Student: The surface this nanobody covers is a patch of helices with an adjoining strand and loops, on a bacterial plasmid stabilization system protein.

The target sequence: MREISFSSSFKRSFKKRIKGNVDLEAKFWQKVERFTADPFDQSLKTHKLSGKLDELWSFSVDYDARVLFYFTDEGNAVFVDIGSHDEVY

The starting nanobody: EVQLVESGGGLVQPGGSLTLSCAASGSLFGVIYTAWYRQAPGKKRELVAGIFNDELPSYADSVKGRFTISRDNAKNSVYLQMNSLRAEDTAVYYCAVLAPSFGLRFHWGQGTLVTVSS

Here is the predicted structure of the unmutated complex.
């Protein structure tokens, strides 16, 4: 099973942007469950970022919120940011 | 294998109270996330309450003011105090944990049934 780590930057972004919005927080953890089963589940709309953000991926939590992450050499994932489309691109 | 075992479910009348417990077979030291979810018949599993990274708990709007999540790391246990229960709280309740002692993987308990009926 794939392991997930959360960076300090992710935790700060989560606290600022997600915590307190219980509907979005619940959607985030629902998507994390799907992510652990299959990072490329269709509902996640996972795609690799281009340009300066090579090696980074994103998946969708909600129409306004995405998670930025990367895969480790072991195939695990590190979540590094969460926010709106404009905030993370 | 690390296990989570829920207990404390049962039949209760509307307005009643129950305390759910979730015993972990591994340490909750450094836990990233602990939560209670529920799934009513024919519905999707939904988050009820959660604690991310030892911060203040979050609650679904449908349970705010009625439910309280807590964690006791010395006892490796997670609790859900449910007060003022309603028929719509009827569901199987699941404990969920993400912690280092569980290999930093999301783990789920087997569930405990709560039935709220006259």
């Amino acid at each position: 099973m794939r392991e997930i780590s959360f960076s300090s930057s992710f935790k700060r972004s989560f606290k600022k942007r997600i915590k307190g919005n219980v509907d979005l927080e619940a959607k985030f953890w629902q998507k994390v469950e799907r992510f652990t089963a299959d990072p490329f589940d269709q509902s996640l709309k996972t795609h690799k970022l281009s340009g300066k953000l090579d090696e980074l991926w994103s998946f969708s939590v909600d129409y306004d919120a995405r998670v930025l992450f990367y895969f480790t050499d072991e195939g695990n994932a590190v979540f590094v940011d969460i926010g709106s489309h404009d905030e993370v691109y | 294998e690390v296990q989570l075992v829920e207990s404390g479910g049962g039949l209760v009348q509307p307005g009643g109270s129950l305390t759910l417990s979730c015993a972990a077979s591994g340490s909750l030291f450094g836990v990233i996330y602990t939560a209670w979810y529920r799934q009513a018949p024919g519905k999707k599993r939904e988050l009820v309450a959660g604690i991310f990274n030892d911060e203040l708990p979050s609650y679904a709007d449908s349970v705010k003011g009625r439910f309280t999540i807590s964690r006791d790391n010395a006892k490796n246990s997670v609790y859900l105090q449910m007060n003022s229960l309603r028929a719509e709280d009827t569901a199987v309740y699941y404990c969920a944990v993400l912690a280092p002692s569980f290999g930093l993987r999301f783990h789920w308990g087997q569930g405990t049934l709560v039935t709220v009926s006259s």

How do they meet?

Tutor: Every structure and outcome here is a prediction, with no binding measurement behind it. Numbering runs sequentially along each chain rather than by an antibody scheme. The binder's Tyr33, Phe52 and Phe106 gather around target Trp29, while its Ile32 and Leu98 rest on target Phe6. The framework contributes too, with binder Arg45 and Trp108 reaching target Glu33.

Student: What does E55G in CDR2 do?

Tutor: The modelled interface deteriorates. Binder Glu55 only grazes target Lys15 and Lys19, yet the glycine variant cannot be placed reliably. An acid may suit those nearby positive charges, or glycine may loosen the loop. The starting design remains the running best.

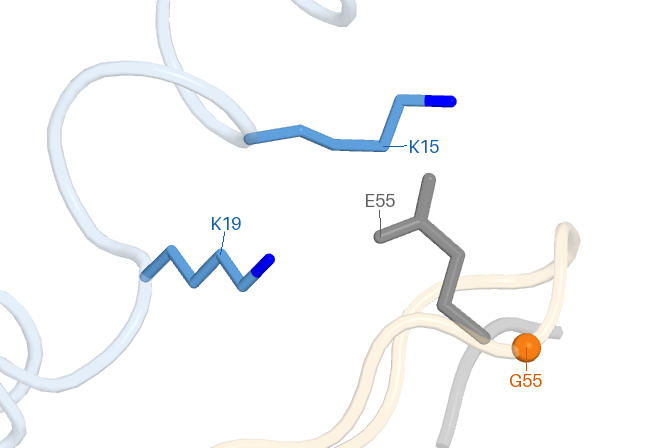
E55G is shown with the old side chain in gray, the new residue in orange, and target Lys15 and Lys19 in blue. Here and below, any dashes link polar atoms that lie close in one sampled model; the text counts only contacts that most of the models share.

Student: And L98M in CDR3?

Tutor: The modelled interface improves, making this the running best. Leucine lies against target Phe6, whereas methionine meets target Trp29 and Glu33 in a shifted pose. Binder Ile32 also gains target Trp29, although the salt bridge from binder Arg45 and the backbone bond between binder Leu104 and target Ile4 disappear. The flexible methionine may permit a better overall fit.

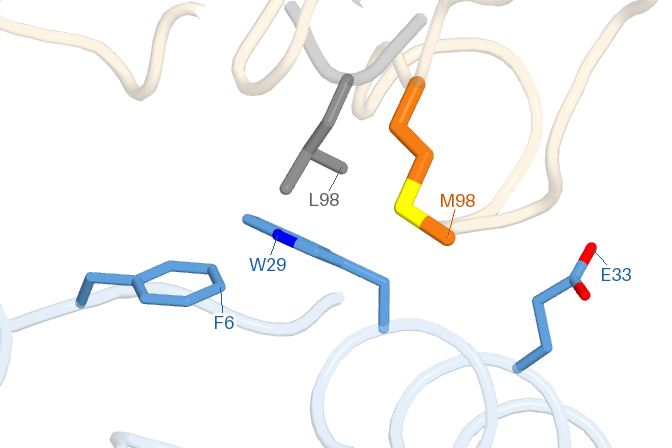
L98M is shown with target Phe6, Trp29 and Glu33.

Student: What about L104T, in the same loop?

Tutor: The modelled interface is essentially unchanged, so leucine stays. Threonine gives up target Phe6 and Val32, but keeps contact with target Ile4 and the backbone hydrogen bond to target Thr36. It also nestles against Thr36, and binder Met98 picks up Val32, which may compensate.

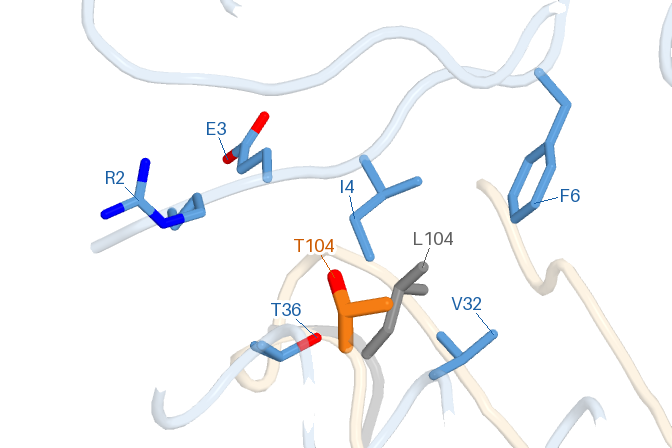
L104T appears among target Ile4, Phe6, Val32 and Thr36.

Student: And next door, G103K?

Tutor: That substitution makes the modelled interface deteriorate. Glycine brushes target Met1, and lysine adds only a glancing contact with target Thr36. The loop perhaps loses useful backbone freedom and gets little in return.

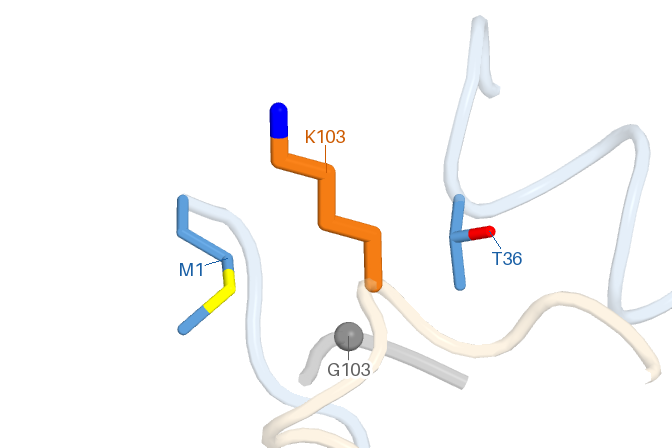
G103K is drawn beside target Met1 and Thr36.

Student: How does F102G fare?

Tutor: It improves the modelled interface and joins the running best. Binder Phe102 has no consistent partner, and glycine merely skims target Met1, Arg2 and Thr36. However, binder Gly103 now forms a hydrogen bond with Arg2, backbone to backbone. Less bulk or more flexibility probably lets CDR3 approach the start of the target chain.

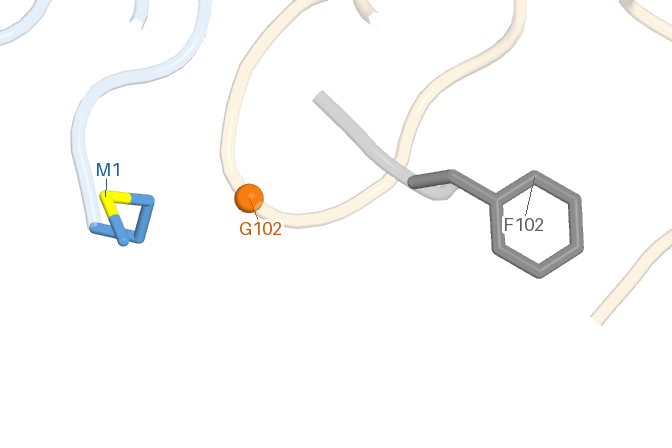
F102G is shown near target Met1, with the old binder laid onto the new pose.

Student: What happens with M98Y?

Tutor: The modelled interface deteriorates sharply. Binder Met98 sits against target Trp29, while the tyrosine variant has no dependable pose. A rigid ring may be too bulky for a space that accepts leucine or methionine.

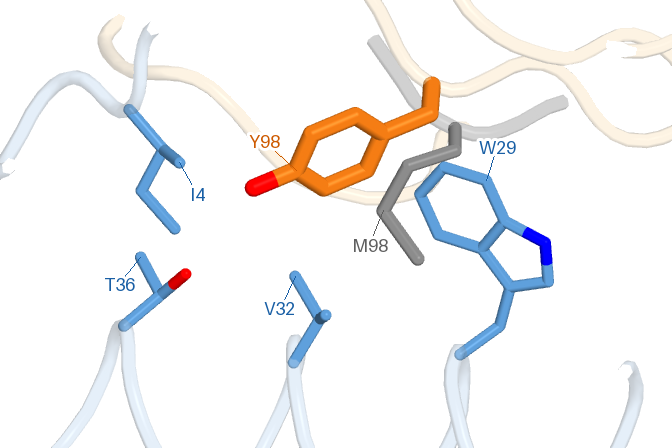
M98Y appears with target Ile4, Trp29, Val32 and Thr36.

Student: Suppose Y33K in CDR1 comes together with M98I.

Tutor: Again the modelled interface deteriorates greatly. Both original residues contact target Trp29, and binder Tyr33 also hydrogen-bonds to target Glu25. The variant's placement is too uncertain to describe. Lysine removes an aromatic face and isoleucine branches close to the backbone, so either could be responsible.

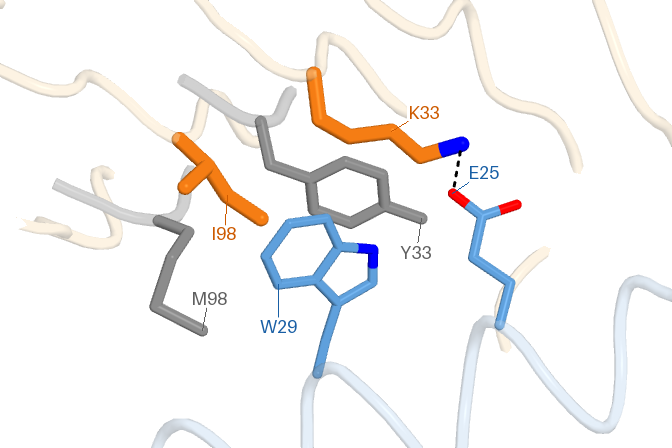
Y33K and M98I are drawn with target Glu25 and Trp29.

Student: And I32F, also in CDR1?

Tutor: With this variant, the modelled interface deteriorates. Isoleucine spans target Phe6 and Trp29, but phenylalanine reaches only Phe6, and the backbone bond between binder Gly103 and target Arg2 is lost. Shape seems to matter more here than added hydrophobic area.

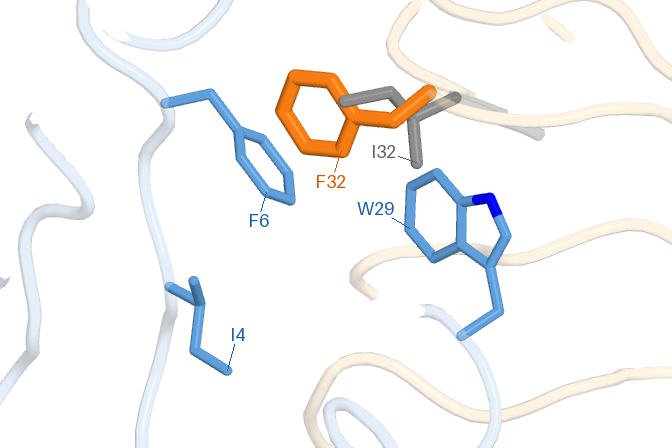
I32F is shown alongside target Ile4, Phe6 and Trp29.

Student: What does E55G do on the present running best?

Tutor: The deterioration of the modelled interface is large this time. In this background binder Glu55 forms a salt bridge with target Lys15, and with glycine no trustworthy pose emerges. Losing a formed charge pair could explain why the same substitution costs more than before.

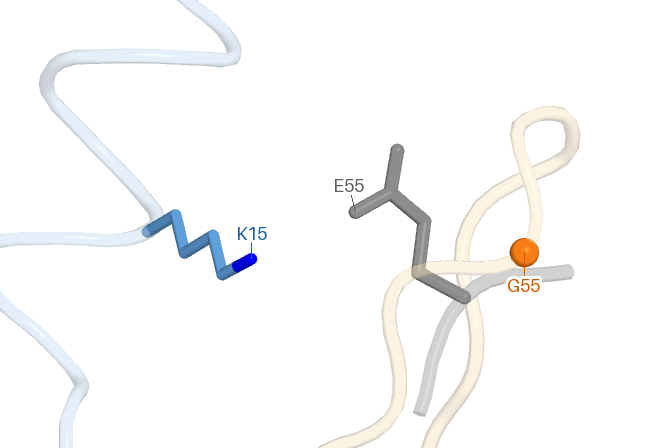
E55G is drawn next to target Lys15.

Student: How about P100R with L104T in CDR3?

Tutor: Together they improve the modelled interface, and both are carried forward. Proline has no steady contact, whereas arginine hydrogen-bonds to the backbone of target Ile4. Threonine gives up leucine's hydrophobic contacts and only grazes target Thr36. Binder Arg105 gains target Glu33, while binder Gly103 loses its bond to target Arg2. Arginine is a plausible source of the gain, since L104T alone is neutral, but that comparison comes from a different background.

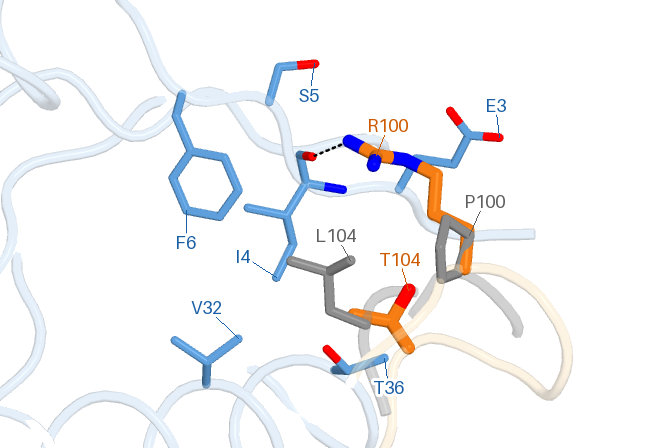
P100R and L104T appear with target Glu3, Ile4, Phe6, Val32 and Thr36.

Student: What comes of N53W in CDR2?

Tutor: The modelled interface deteriorates. Asparagine lightly touches target Lys11, and tryptophan lies against both Lys11 and target Phe6, while binder Tyr33 loses its packing with target Glu25. The contacts do not clearly explain the result.

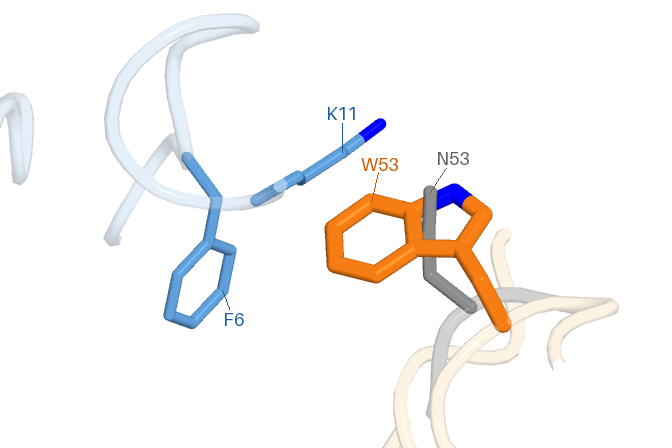
N53W is shown with target Phe6 and Lys11.

Student: And F106N in CDR3?

Tutor: Here the modelled interface deteriorates severely. Phenylalanine covers target Trp29 and Glu33, with a backbone hydrogen bond to the latter. The asparagine variant has no reliable placement, presumably because a small polar amide cannot replace the ring's broad surface.

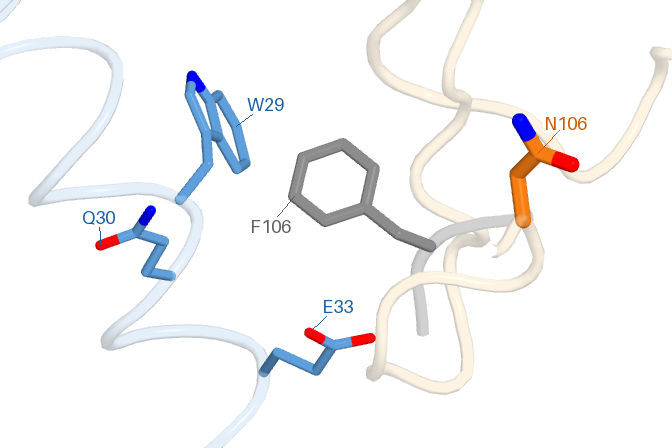
F106N is laid onto the earlier design's pose, beside target Trp29, Gln30 and Glu33.

Student: What about Y33F?

Tutor: The modelled interface improves, and this becomes the running best. Removing the hydroxyl ends the hydrogen bond to target Glu25, but the ring stays on target Trp29. Binder Ser58 gains a hydrogen bond to target Lys19 and binder Met98 reaches target Phe6, while binder Ile32 and Leu47 lose some packing. The ring appears to be the useful part, and the neighbours may settle better without the hydroxyl.

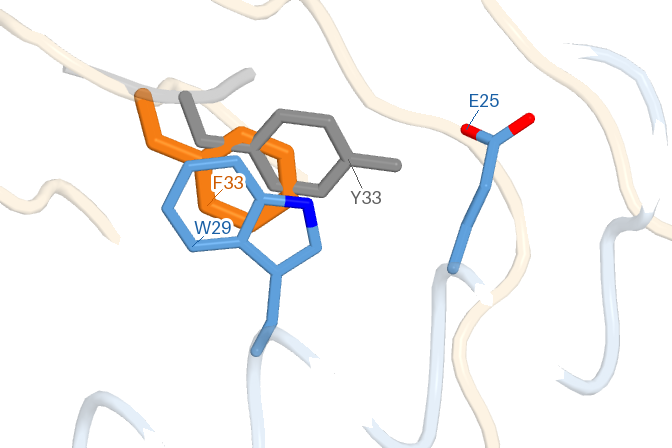
Y33F is drawn with target Glu25 and Trp29.

Student: How does L56K in CDR2 compare?

Tutor: It leaves the modelled interface about level and is not kept. Either residue hydrogen-bonds to target Lys19 through its own backbone, which may explain the tolerance, although hydrogen bonds from binder Ser58 and Thr104 drop away.

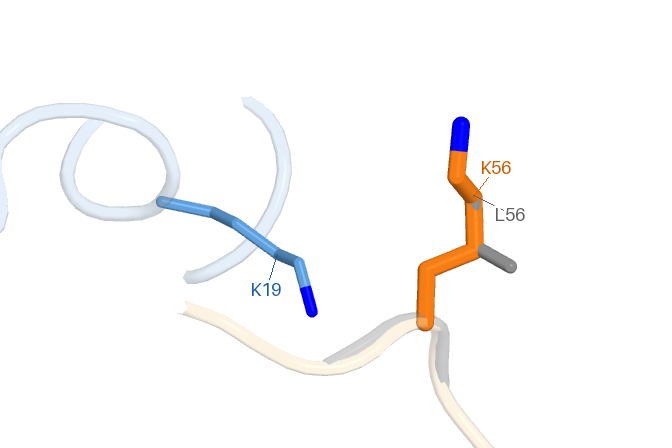
L56K appears beside target Lys19.

Student: And F106L?

Tutor: The modelled interface deteriorates markedly. Phenylalanine presses against target Trp29, Val32 and Glu33, whereas leucine scarcely reaches Trp29 and Glu33. Contacts from binder Ser58, Met98 and Arg100 go too. Hydrophobicity alone seems insufficient at this position.

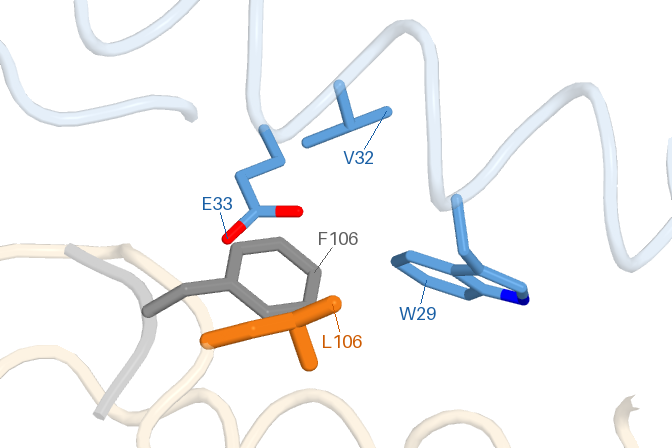
F106L is shown with target Trp29, Val32 and Glu33.

Student: What do F33V and E55D do together?

Tutor: They make the modelled interface deteriorate steeply. Valine still meets target Trp29, and aspartate, like glutamate, stays loosely near target Lys15 and Lys19. Elsewhere new backbone hydrogen bonds form, but binder Arg100 loses a salt bridge with target Glu3 and binder Met98 leaves target Phe6. Shorter side chains may reseat the binder, though neither substitution can be singled out.

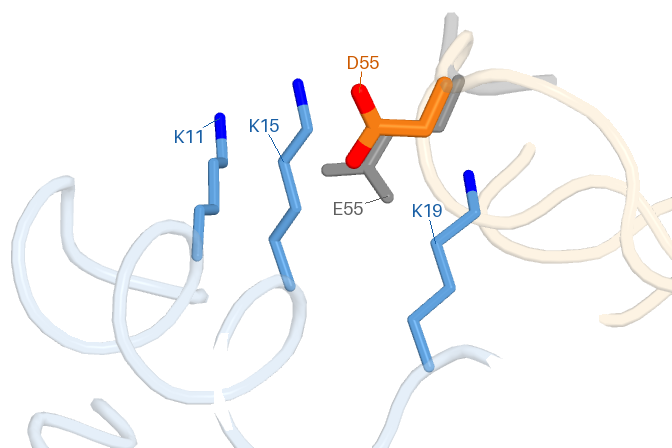
E55D is drawn with target Lys11, Lys15 and Lys19.

Student: And Y59I in CDR2, with M98L?

Tutor: This pair improves the modelled interface and enters the running best. Isoleucine, like tyrosine, only skims target Val22. Leucine keeps target Trp29 but lacks methionine's contacts with target Phe6 and Val32. Target Glu3 gains a hydrogen bond from the backbone of binder Gly103 and loses its salt bridge with binder Arg100. These contacts offer no clear explanation, and the two effects cannot be separated.

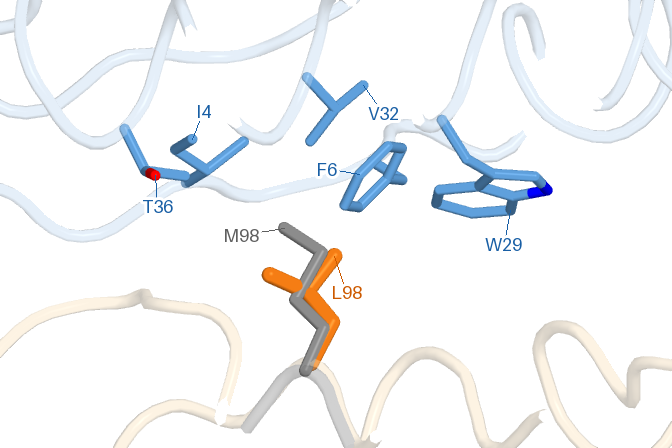
M98L appears among target Ile4, Phe6, Trp29, Val32 and Thr36.

Student: What does F106I give?

Tutor: A large deterioration of the modelled interface. Phenylalanine's packing across target Trp29, Val32 and Glu33 gives way to an uncertain pose. Like leucine, branched isoleucine probably cannot imitate a flat ring.

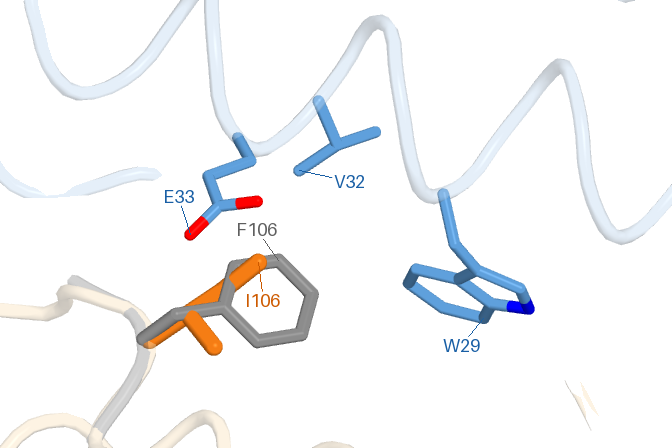
F106I is laid onto the earlier design's pose, with target Trp29, Val32 and Glu33.

Student: And F106R?

Tutor: The modelled interface deteriorates heavily. In principle arginine could stack on target Trp29 and pair with target Glu33, both partners of the phenylalanine, but no convincing pose appears. Burying its charge may be too costly.

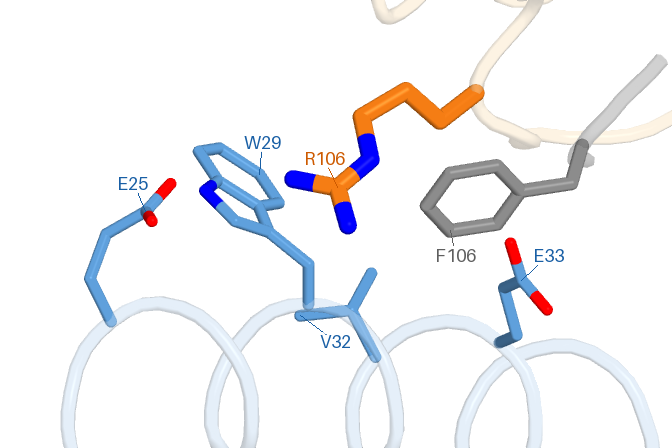
F106R is shown with target Glu25, Trp29, Val32 and Glu33.

Student: Which design is best overall?

Tutor: The one carrying Y33F, Y59I, P100R, F102G and L104T, with leucine back at position 98. Its modelled interface is greatly improved over the start and is predicted with confidence.

Its sequence: EVQLVESGGGLVQPGGSLTLSCAASGSLFGVIFTAWYRQAPGKKRELVAGIFNDELPSIADSVKGRFTISRDNAKNSVYLQMNSLRAEDTAVYYCAVLARSGGTRFHWGQGTLVTVSS

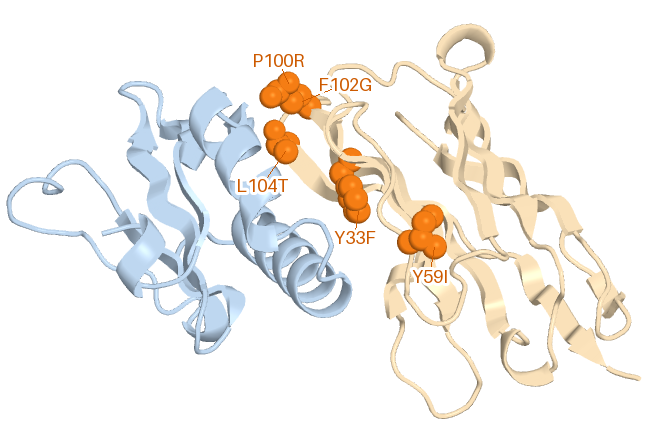
The whole final complex shows the target in pale blue and the binder in pale orange, with side chains that differ from the start as orange spheres.

Student: So what does this target want from a binder?

Tutor: The predictions favor a closely fitted hydrophobic cluster around target Trp29 and Phe6. Binder position 106 needs phenylalanine, among the residues compared, and position 33 does best with it too. Position 32 prefers isoleucine to phenylalanine, and position 98 takes leucine or methionine. Binder Phe52 spans target Phe6, Phe10, Phe14 and Trp29, though no variant tests it.

Around that cluster, they favor polar contacts. Binder Arg100, Gly103 and Thr104 hydrogen-bond along target Arg2 to Ile4, with glycine preferred at binder position 102. Binder Glu55 belongs near target Lys15 and Lys19, while binder Asn53, Ser58 and Trp108 bond to target Lys11, Glu25 and Glu33, respectively.

The predictions argue against losing the binder's ring at 106, and possibly at 33, against large aromatics at 32, 53 or 98, and against glycine at 55 or lysine at 103.